# Shaping a nanobody against a Rothia UPF0102 protein

An aspartate in a target loop, flanked by a glutamine and a tyrosine, meets side chains from the starting nanobody's framework and all three of its CDR loops. The target is the UPF0102 protein DIS77_09290 from Rothia. Every structure described here, and every gain, loss or tie, is a computed estimate rather than a measurement.

Target sequence: MSRTLTDTTPTQVGRWGEDIALTILRCNSYAMLERNWRPHTEPGSEPIRGEIDLVMIDPEMNLVFVEVKTRSSELFGHPLEAISRDKSRKLRALAYAWSRSHDTQDYRSMRIDAVSICGKPQHFTFEHLTGVA

Starting nanobody: QVQLVESGGGVVQPGRSLRLSCAASGFTFRNSINGWYRQAPGKQRELVASILSQASGTNYADSVKGRFTISRDNSKNTMYLQMNSLKPEDTAVYYCATRKLADGGESGKRHWGQGTQVTVSS

Here is the predicted structure of the unmutated complex.
């Protein structure tokens, strides 16, 4: 293994997975609006925690918020786990926050998708679930 | 700098057609989201149609679906709006707009043309 640090650290795996997700989505005619977006916290307001991994436009002009799950497990082929109710609620809150701070007139509709990537850059699985939240 | 020039507006009778053109300079329509907007007197500017430059994805306002068609010709760096079955409520100043999509951060700012008047009079 010539580059174990780049292949195994959680931060590097996360960035690797997002890059792969973006690349594959672009190959499927998605376009990117935003990456790793965090809501701005108003003074005196409770902050919305977390970030949106990718904000994309699909081939039919829908606004798509993409949650990317990346696993660098040596075990290959694990199924994409369902998004919990709490995670789904959080993702919807983030999507709503983005929509309140941006012009959304261009888009037909909005949805939240999940992408799961498991493995290594040279050998991985890719799953894309639409409308998961 | 980015310049967008609309053309093809005019005065027409209801039921007729017009074709608007938007020629871009200082900007290519590659990797961009593009659109036509309109503003009638006393109203806010509203989306008419939008299109992605790299994919054929389109979106239309409900009031123009089935009557208007947005298209582009990347070789001429020009975007079009074919307006069929025009109605008096289509009377407005029509603007083209473009925005470069993100490559690593956020998308670019939206740029606007000067507008072209379309008047549908009975």
């Amino acid at each position: 293994m010539s580059r174990t640090l780049t292949d195994t650290t959680p931060t590097q795996v996360g960035r690797w997975g997002e890059d792969i997700a973006l690349t594959i989505l672009r190959c499927n005619s998605y376009a990117m609006l935003e990456r790793n977006w965090r809501p701005h916290t108003e003074p005196g307001s409770e902050p919305i925690r977390g970030e949106i991994d990718l904000v994309m436009i699909d081939p039919e002009m829908n606004l798509v918020f993409v949650e990317v799950k990346t696993r660098s497990s040596e075990l290959f082929g694990h199924p994409l786990e369902a998004i919990s109710r709490d995670k789904s609620r959080k993702l919807r809150a983030l999507a709503y926050a983005w929509s309140r701070s941006h012009d959304t007139q261009d888009y037909r509709s909005m949805r939240i998708d999940a992408v799961s990537i498991c493995g290594k850059p040279q050998h991985f699985t890719f799953e894309h679930l639409t409308g998961v939240a | 700098q980015v310049q967008l020039v609309e053309s093809g507006g005019g005065v027409v009778q209801p039921g007729r057609s017009l074709r608007l053109s938007c020629a871009a300079s200082g900007f290519t329509f590659r990797n961009s989201i593009n659109g036509w907007y309109r503003q009638a007197p006393g109203k806010q500017r509203e989306l008419v149609a939008s299109i992605l430059s790299q994919a054929s994805g389109t979106n239309y306002a409900d009031s123009v679906k089935g009557r208007f068609t947005i298209s582009r010709d990347n070789s001429k760096n020009t975007m079009y709006l074919q307006m069929n079955s025009l109605k008096p409520e289509d009377t407005a100043v029509y603007y083209c707009a473009t925005r470069k999509l993100a490559d690593g951060g956020e998308s670019g700012k939206r740029h606007w043309g000067q507008g072209t008047q379309v008047t549908v009079s009975s």

Numbering is sequential along each chain and follows no antibody scheme. The target's aspartate is Asp106, and the site extends across its hydrophobic Ile57 and Met61 to a strand running from Ala31 to Arg35. Each candidate adds mutations to the current lead, the best binder so far.

## Candidate 1

Would leucine 101 to phenylalanine with arginine 110 to lysine make a stronger or a weaker binder?

Prediction: Stronger, it seems, and both mutations are carried forward. In CDR3, Leu101 only grazes the target, whereas Phe101 rests against target Ala31 and Ile57, plausibly filling a hydrophobic gap. Lys110 keeps the arginine's salt bridges to target Asp103 and Asp106, although binder Arg99 loses its own to Asp106. Neither mutation can be credited alone.

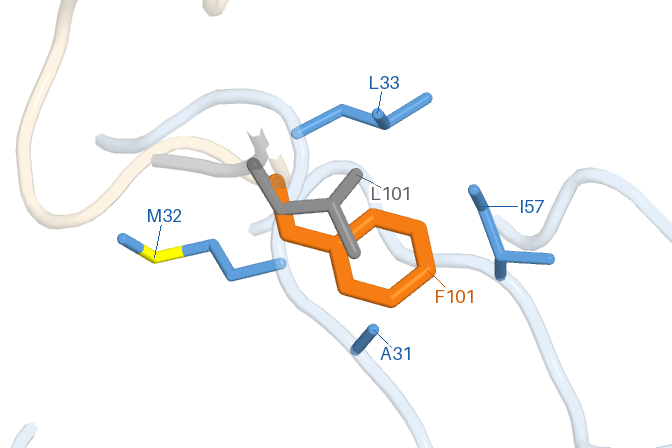
Leucine 101 to phenylalanine beside target Ala31, Met32, Leu33 and Ile57, with the old side chain gray, the new one orange and target residues blue. Dashes in these pictures mark polar contacts in a single prediction; some don't hold up in repeat predictions, and the text doesn't count them.

## Candidate 2

Would glycine 57 to arginine with aspartate 103 to valine help or hurt the interaction?

Prediction: Hurt, badly. In CDR2, Gly57 makes a backbone hydrogen bond with target Pro59; Arg57 instead reaches target Ser29 and Met61, and neighboring binder residues also lose Pro59. In CDR3, Val103 gives up a salt bridge to target Arg26. Either loss could matter.

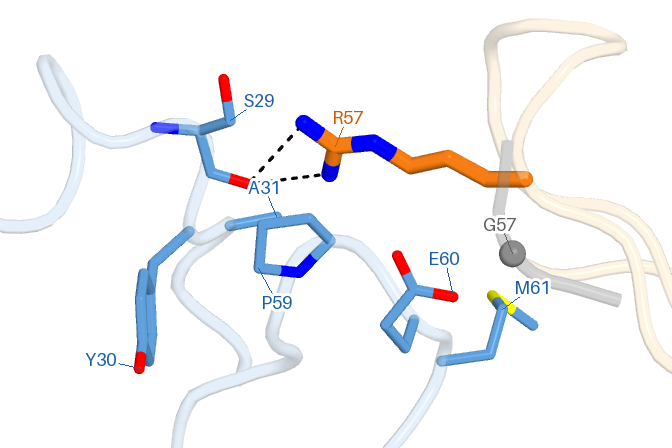
Glycine 57 to arginine, with target Ser29, Pro59 and Met61.

## Candidate 3

Is glutamine 54 to asparagine with alanine 55 to threonine neutral for binding?

Prediction: No, it is beneficial, and this becomes the current lead. Thr55 keeps alanine's packing against target Pro59 and adds a hydrogen bond to its backbone, which may steady CDR2. Asn54 brushes target Ser29, where glutamine has no lasting contact. Elsewhere, binder Ser107 gains a backbone bond with target Leu33, while binder Asp103 loses its salt bridge.

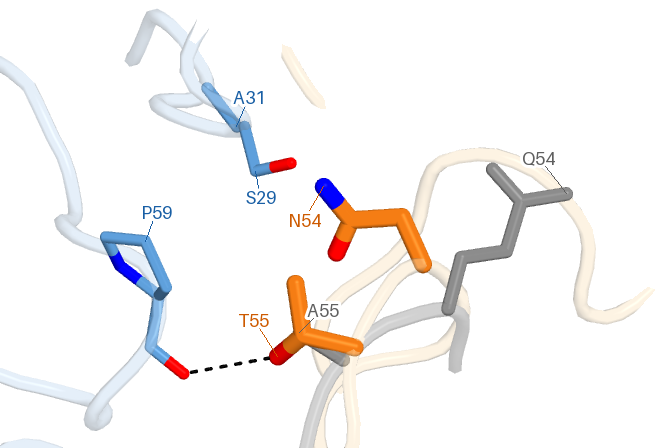
Glutamine 54 to asparagine and alanine 55 to threonine, with target Ser29, Ala31 and Pro59.

## Candidate 4

With threonine 58 to glutamate and lysine 110 to histidine, how does binding compare with the current lead's?

Prediction: It is far weaker. Position 58 in CDR2 bonds to target Arg108 through its backbone either way. His110, however, trades salt bridges to target Asp103 and Asp106 for a hydrogen bond to Asp106. Mostly uncharged, histidine probably suits this acidic loop less well.

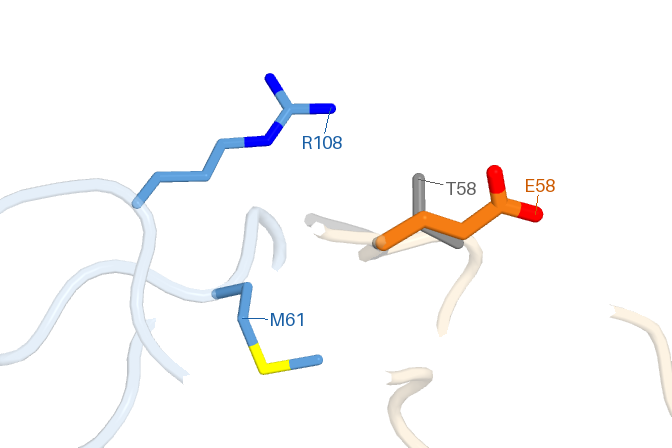
Threonine 58 to glutamate, with target Met61 and Arg108.

## Candidate 5

Would isoleucine 33 to tyrosine with lysine 110 to asparagine strengthen or weaken binding?

Prediction: Weaken it greatly, with no reliable bound arrangement. In the current lead, Ile33 of CDR1 nestles against target Met61, Asp106 and Tyr107. Tyrosine may be too bulky there, and neutral asparagine cannot replace the lysine's salt bridges.

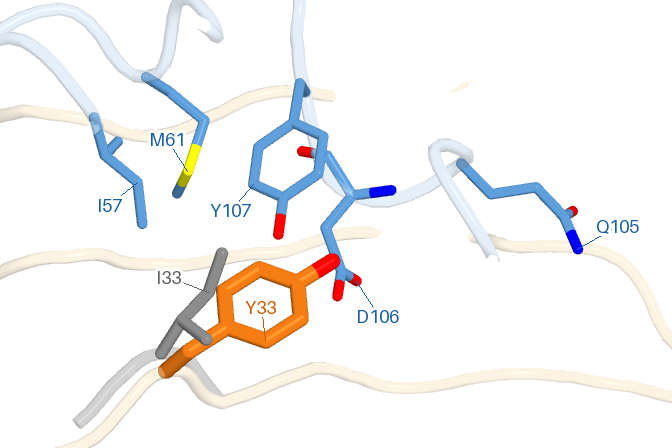
Isoleucine 33 to tyrosine, laid onto the current lead's pose, with target Ile57, Met61, Asp106 and Tyr107.

## Candidate 6

Would serine 50 to valine with alanine 102 to tyrosine help or hurt?

Prediction: Neither, really, so the current lead stays. In CDR2, Val50 loses serine's hydrogen bond to the target's Asp106 backbone but adds packing against Met61. In CDR3, Tyr102 keeps alanine's backbone bonds to target Arg26 and Met32 and also reaches Arg35. Binder Ile33 loses some packing, so gains and losses may cancel.

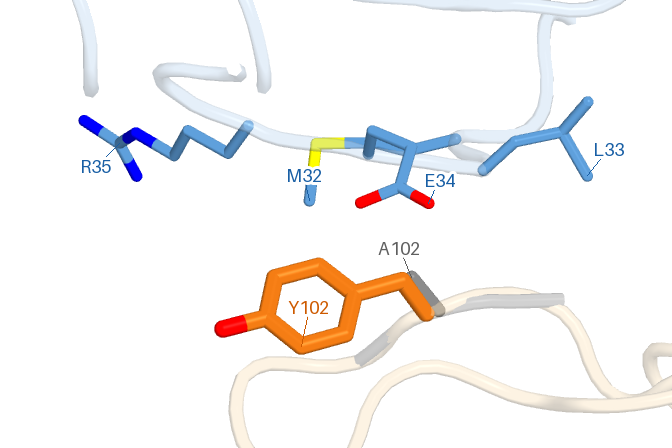
Alanine 102 to tyrosine, with target Met32, Leu33, Glu34 and Arg35.

## Candidate 7

Is leucine 52 to lysine with glycine 105 to glutamine a neutral change?

Prediction: No, it is strongly detrimental, and the binder cannot be placed with confidence. Leu52 in CDR2 lies against target Ile57, Pro59 and Met61, a nonpolar patch likely to resist a buried charge. Gly105 in CDR3 skims the target strand, where glutamine might be crowded.

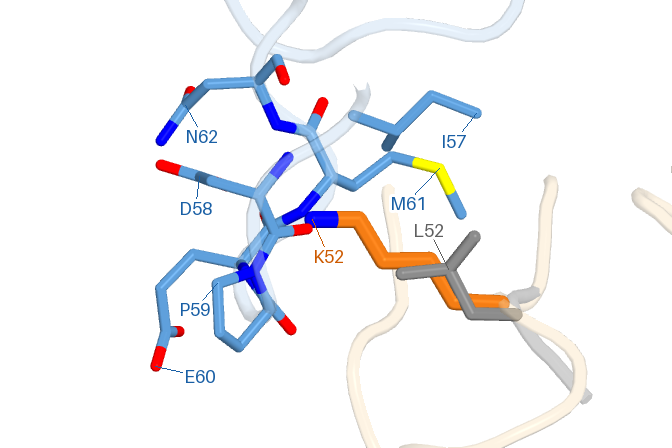
Leucine 52 to lysine, laid onto the current lead's pose, with target Ile57, Pro59 and Met61.

## Candidate 8

How does a candidate with serine 56 to glycine and serine 107 to proline bind, relative to the current lead?

Prediction: More tightly, and both mutations are kept. Position 56 in CDR2 has no stable target contact before or after. In CDR3, Pro107 leaves serine's backbone bond and packing with target Leu33 to lean on Glu34, and binder Gly105 gains a backbone bond with target Arg35. Binder Glu106 no longer sits near the like-charged target Glu34. A better-seated loop with less repulsion may outweigh binder Lys110's lost bridge to target Asp103.

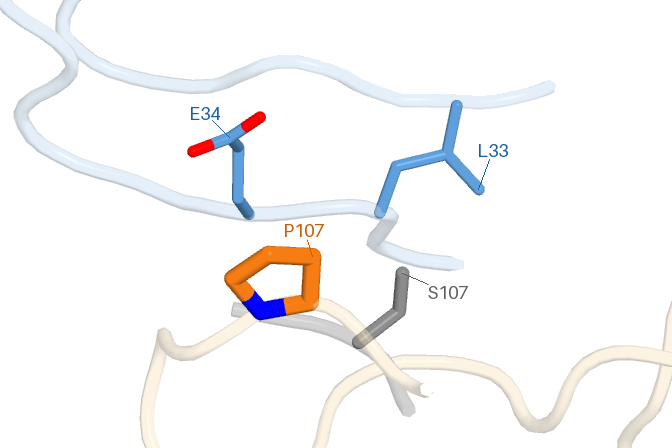
Serine 107 to proline, with target Leu33 and Glu34.

## Candidate 9

Would glycine 57 to asparagine with aspartate 103 to leucine give a stronger or a weaker binder?

Prediction: Much weaker, it seems, and no dependable complex emerges. Binder Gly57 only grazes target Pro59 and Met61, as binder Asp103 does target Arg26 and Met32. Such light contacts do not explain the drop.

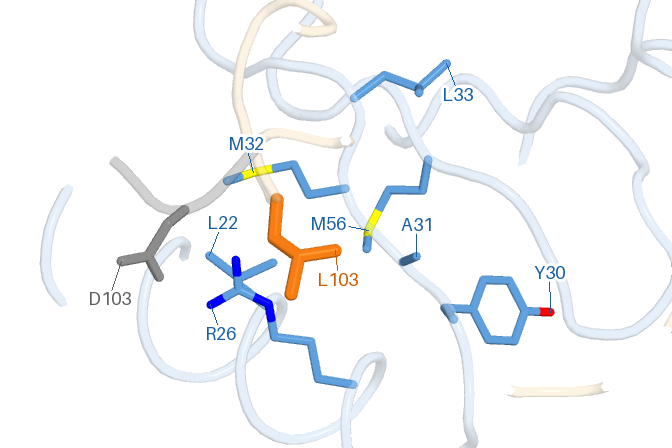
Aspartate 103 to leucine, laid onto the current lead's pose, with target Arg26, Met32 and Leu33.

## Candidate 10

Would asparagine 54 to histidine with alanine 102 to methionine help or hurt binding?

Prediction: Neither, really, and the mutations are not kept. His54 turns a light touch on target Ser29 into packing and a hydrogen bond. Met102 retains alanine's contacts and adds target Glu34. Lost hydrogen bonds from binder Arg99 and Gly105 may offset these additions.

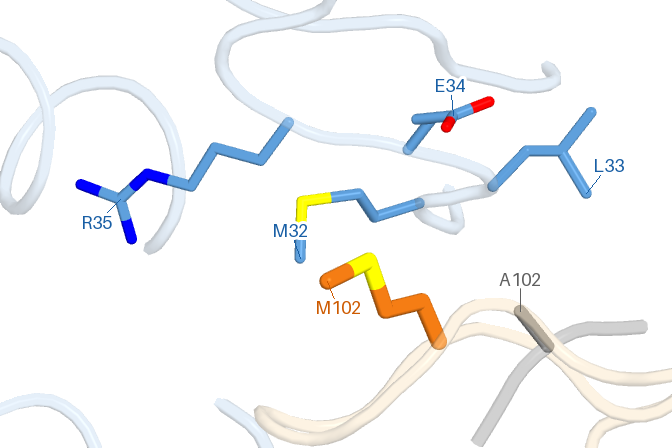
Alanine 102 to methionine, with target Met32, Leu33, Glu34 and Arg35.

## Candidate 11

Is serine 50 to threonine with leucine 52 to glycine neutral as far as binding goes?

Prediction: No, it is very harmful, and the binder sits differently. Thr50 bonds to the backbone of target Thr104 instead of Asp106. Gly52 has no side chain to cover target Ile57 and Met61, and only brushes target Asp103 and Thr104. Losing leucine may remove an anchor.

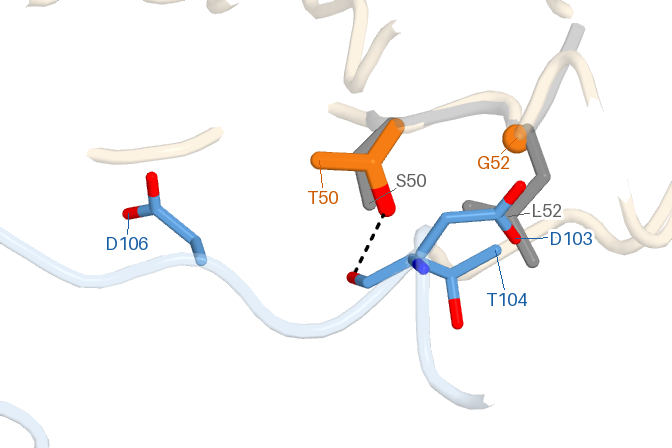
Serine 50 to threonine and leucine 52 to glycine, the old binder laid onto the new pose, with target Asp103, Thr104 and Asp106.

## Candidate 12

How do threonine 55 to methionine and threonine 58 to tryptophan leave binding, compared with the current lead?

Prediction: Weaker. Met55 touches target Ser29 but gives up threonine's hydrogen bond and packing at Pro59, a plausible cost. Trp58 keeps the backbone bond to target Arg108 without adding a contact, and binder Arg99 loses its bond to target Tyr107.

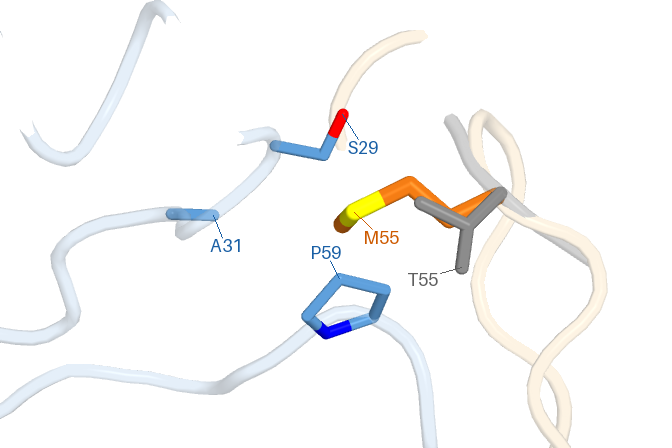
Threonine 55 to methionine, with target Ser29, Ala31 and Pro59.

## Candidate 13

Would leucine 52 to phenylalanine with aspartate 103 to glutamate make binding stronger or weaker?

Prediction: Far weaker, it seems. Phe52 adds target Ala31, Asp58 and Pro59 to leucine's contacts, and the backbone of Glu103 bonds to target Arg26, which the aspartate only brushes. But the binder shifts, and CDR3 loses contacts with target Leu33, Arg35 and Tyr107. The larger ring may wedge the surfaces out of register.

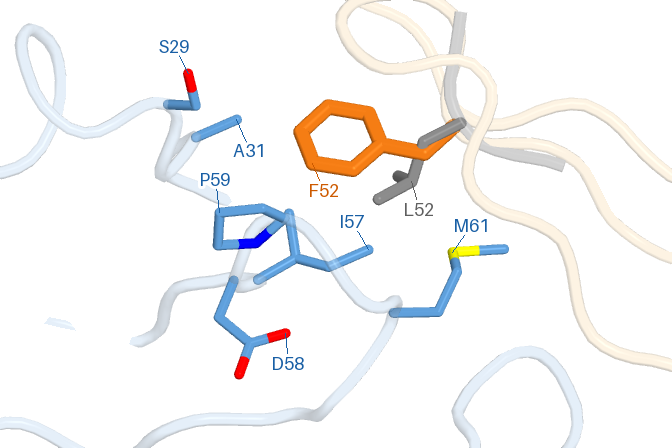
Leucine 52 to phenylalanine, with target Ala31, Ile57, Asp58, Pro59 and Met61.

## Candidate 14

Would serine 50 to valine with asparagine 59 to tryptophan help or hurt?

Prediction: Hurt severely, leaving the binder's placement uncertain. Asn59 in CDR2 hydrogen-bonds to the target backbone at Gln105, Asp106 and Tyr107, a network tryptophan is unlikely to reproduce. Valine removes Ser50's bonding hydroxyl but is tolerated in candidate 6, so suspicion falls mainly on tryptophan.

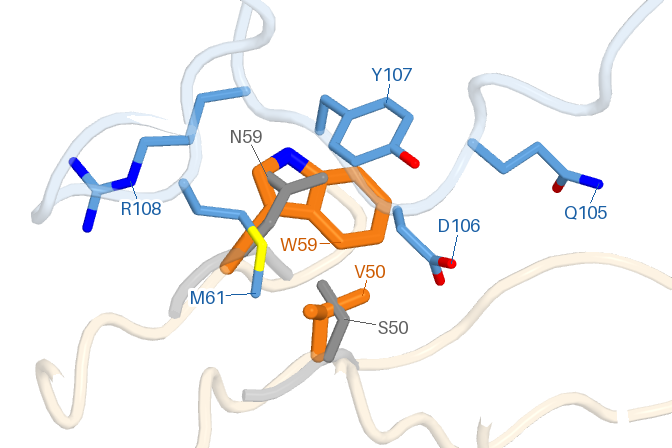
Serine 50 to valine and asparagine 59 to tryptophan, laid onto the current lead's pose, with target Met61 and Gln105 through Arg108.

## Candidate 15

Is phenylalanine 101 to leucine with glycine 105 to aspartate a neutral change?

Prediction: No, it is detrimental. Leu101 keeps contact with target Ala31 but loses Ile57. Asp105 exchanges glycine's backbone bond with target Arg35 for packing and a salt bridge. As in candidate 1, the design with phenylalanine fares better, though neither comparison isolates it.

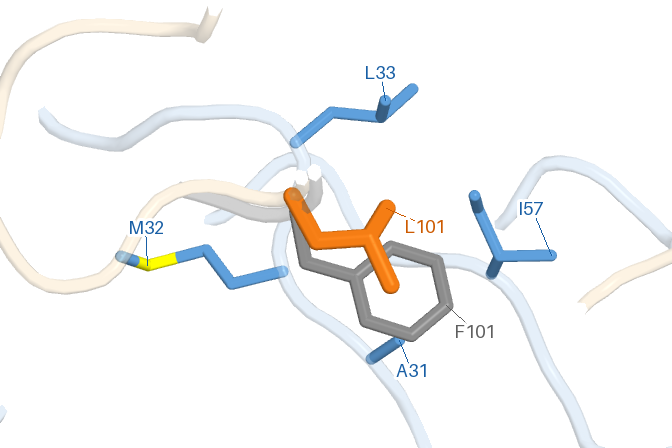
Phenylalanine 101 to leucine, with target Ala31, Met32, Leu33 and Ile57.

## Candidate 16

With serine 50 to isoleucine and asparagine 54 to aspartate, how does the nanobody bind compared with the current lead?

Prediction: Much more weakly. Ile50 presses against target Met61 and Asp106 without serine's hydrogen bond, and Asp54 loses asparagine's faint contact with target Ser29 and Ala31. The binder shifts, its Ile33 losing packing and its framework Leu47 a bond to target Gln105. Isoleucine may overfill a space that accepts valine.

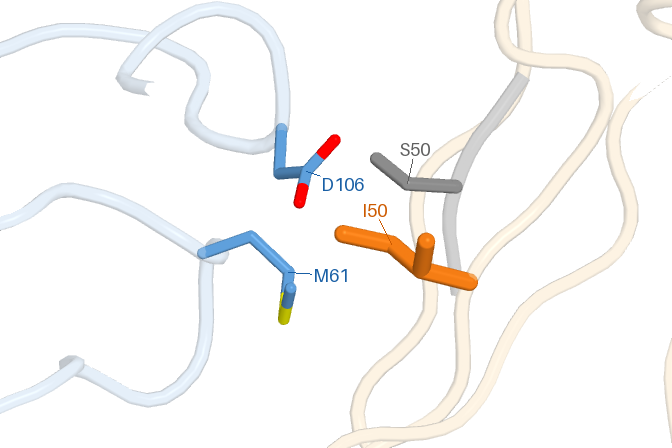
Serine 50 to isoleucine, with target Met61 and Asp106.

## Candidate 17

Would isoleucine 33 to aspartate with phenylalanine 101 to leucine yield a stronger or a weaker binder?

Prediction: Far weaker, with no trustworthy bound structure. Aspartate would put a negative charge where Ile33 meets target Ile57, Met61, Tyr107 and the already negative Asp106. Leu101 probably loses target Ile57 again, but the smaller drop in candidate 15 suggests that Asp33 adds its own cost.

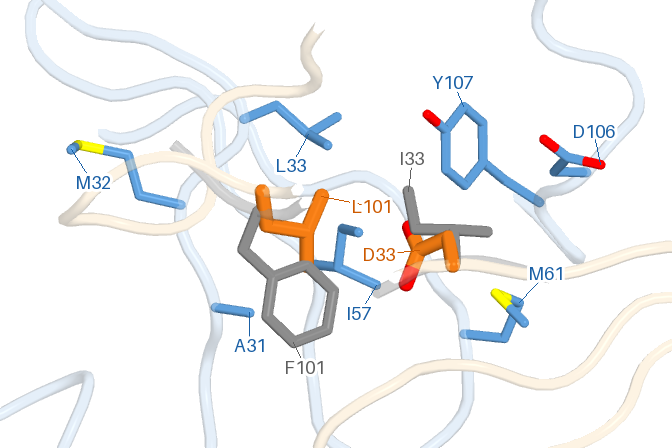
Isoleucine 33 to aspartate and phenylalanine 101 to leucine, laid onto the current lead's pose, with target Ala31, Ile57, Met61, Asp106 and Tyr107.

## Candidate 18

Would asparagine 59 to glutamine with aspartate 103 to tryptophan help or hurt the interaction?

Prediction: Hurt greatly, and no convincing complex forms. Glutamine keeps the amide, but its extra length may misalign the bonds to the target's Gln105 to Tyr107 backbone. Trp103 adds considerable bulk where aspartate only skims target Arg26 and Met32. Either could be responsible.

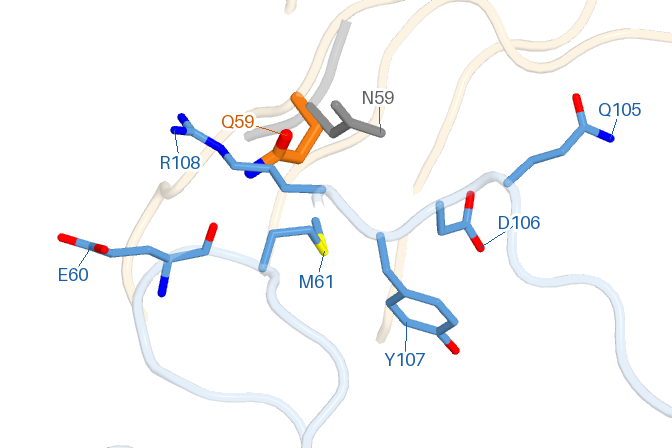
Asparagine 59 to glutamine, laid onto the current lead's pose, with target Met61 and Gln105 through Arg108.

## What the target wants from a binder

The best design overall is candidate 8, predicted to bind far better than the start. It carries glutamine 54 to asparagine, alanine 55 to threonine, serine 56 to glycine, leucine 101 to phenylalanine, serine 107 to proline and arginine 110 to lysine.

Final nanobody: QVQLVESGGGVVQPGRSLRLSCAASGFTFRNSINGWYRQAPGKQRELVASILSNTGGTNYADSVKGRFTISRDNSKNTMYLQMNSLKPEDTAVYYCATRKFADGGEPGKKHWGQGTQVTVSS

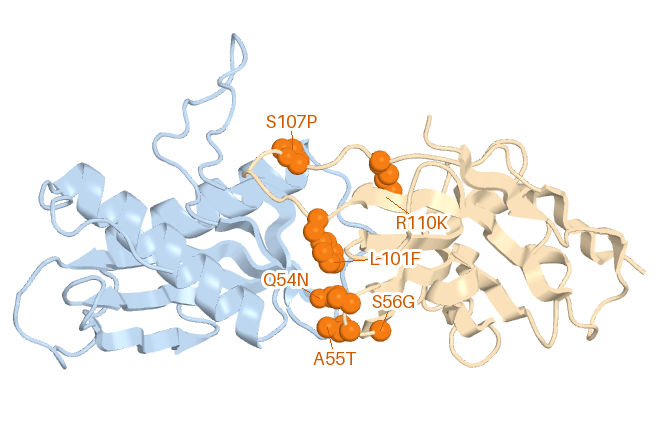
The whole final complex, with the target pale blue, the binder pale orange and side chains that differ from the start as orange spheres.

Because mutations come in pairs, preferences at single positions are inferences. Across the target's Ala31, Ile57 and Met61, the predictions favor closely fitted hydrophobic side chains: binder Ile33, Leu52 and Phe101. At the target's Asp106 loop, they favor short hydrogen-bonding residues, binder Ser50 and Asn59, and a positive charge at 110, supported by the unchanged Tyr37, Leu47 and Arg99. They also favor binder Thr55 against target Pro59, and a CDR3 that meets the target strand through Pro107 and the backbones of Ala102 and Gly105. Larger side chains at 102 appear tolerated but bring no evident gain.

The predictions disfavor charge or aromatic bulk at binder positions 33 and 52, glycine at 52, threonine or isoleucine at 50, longer side chains at 59 and loss of charge at 110. Every candidate replacing binder Gly57 or Asp103 also fares far worse, so even these lightly touching residues seem best left alone.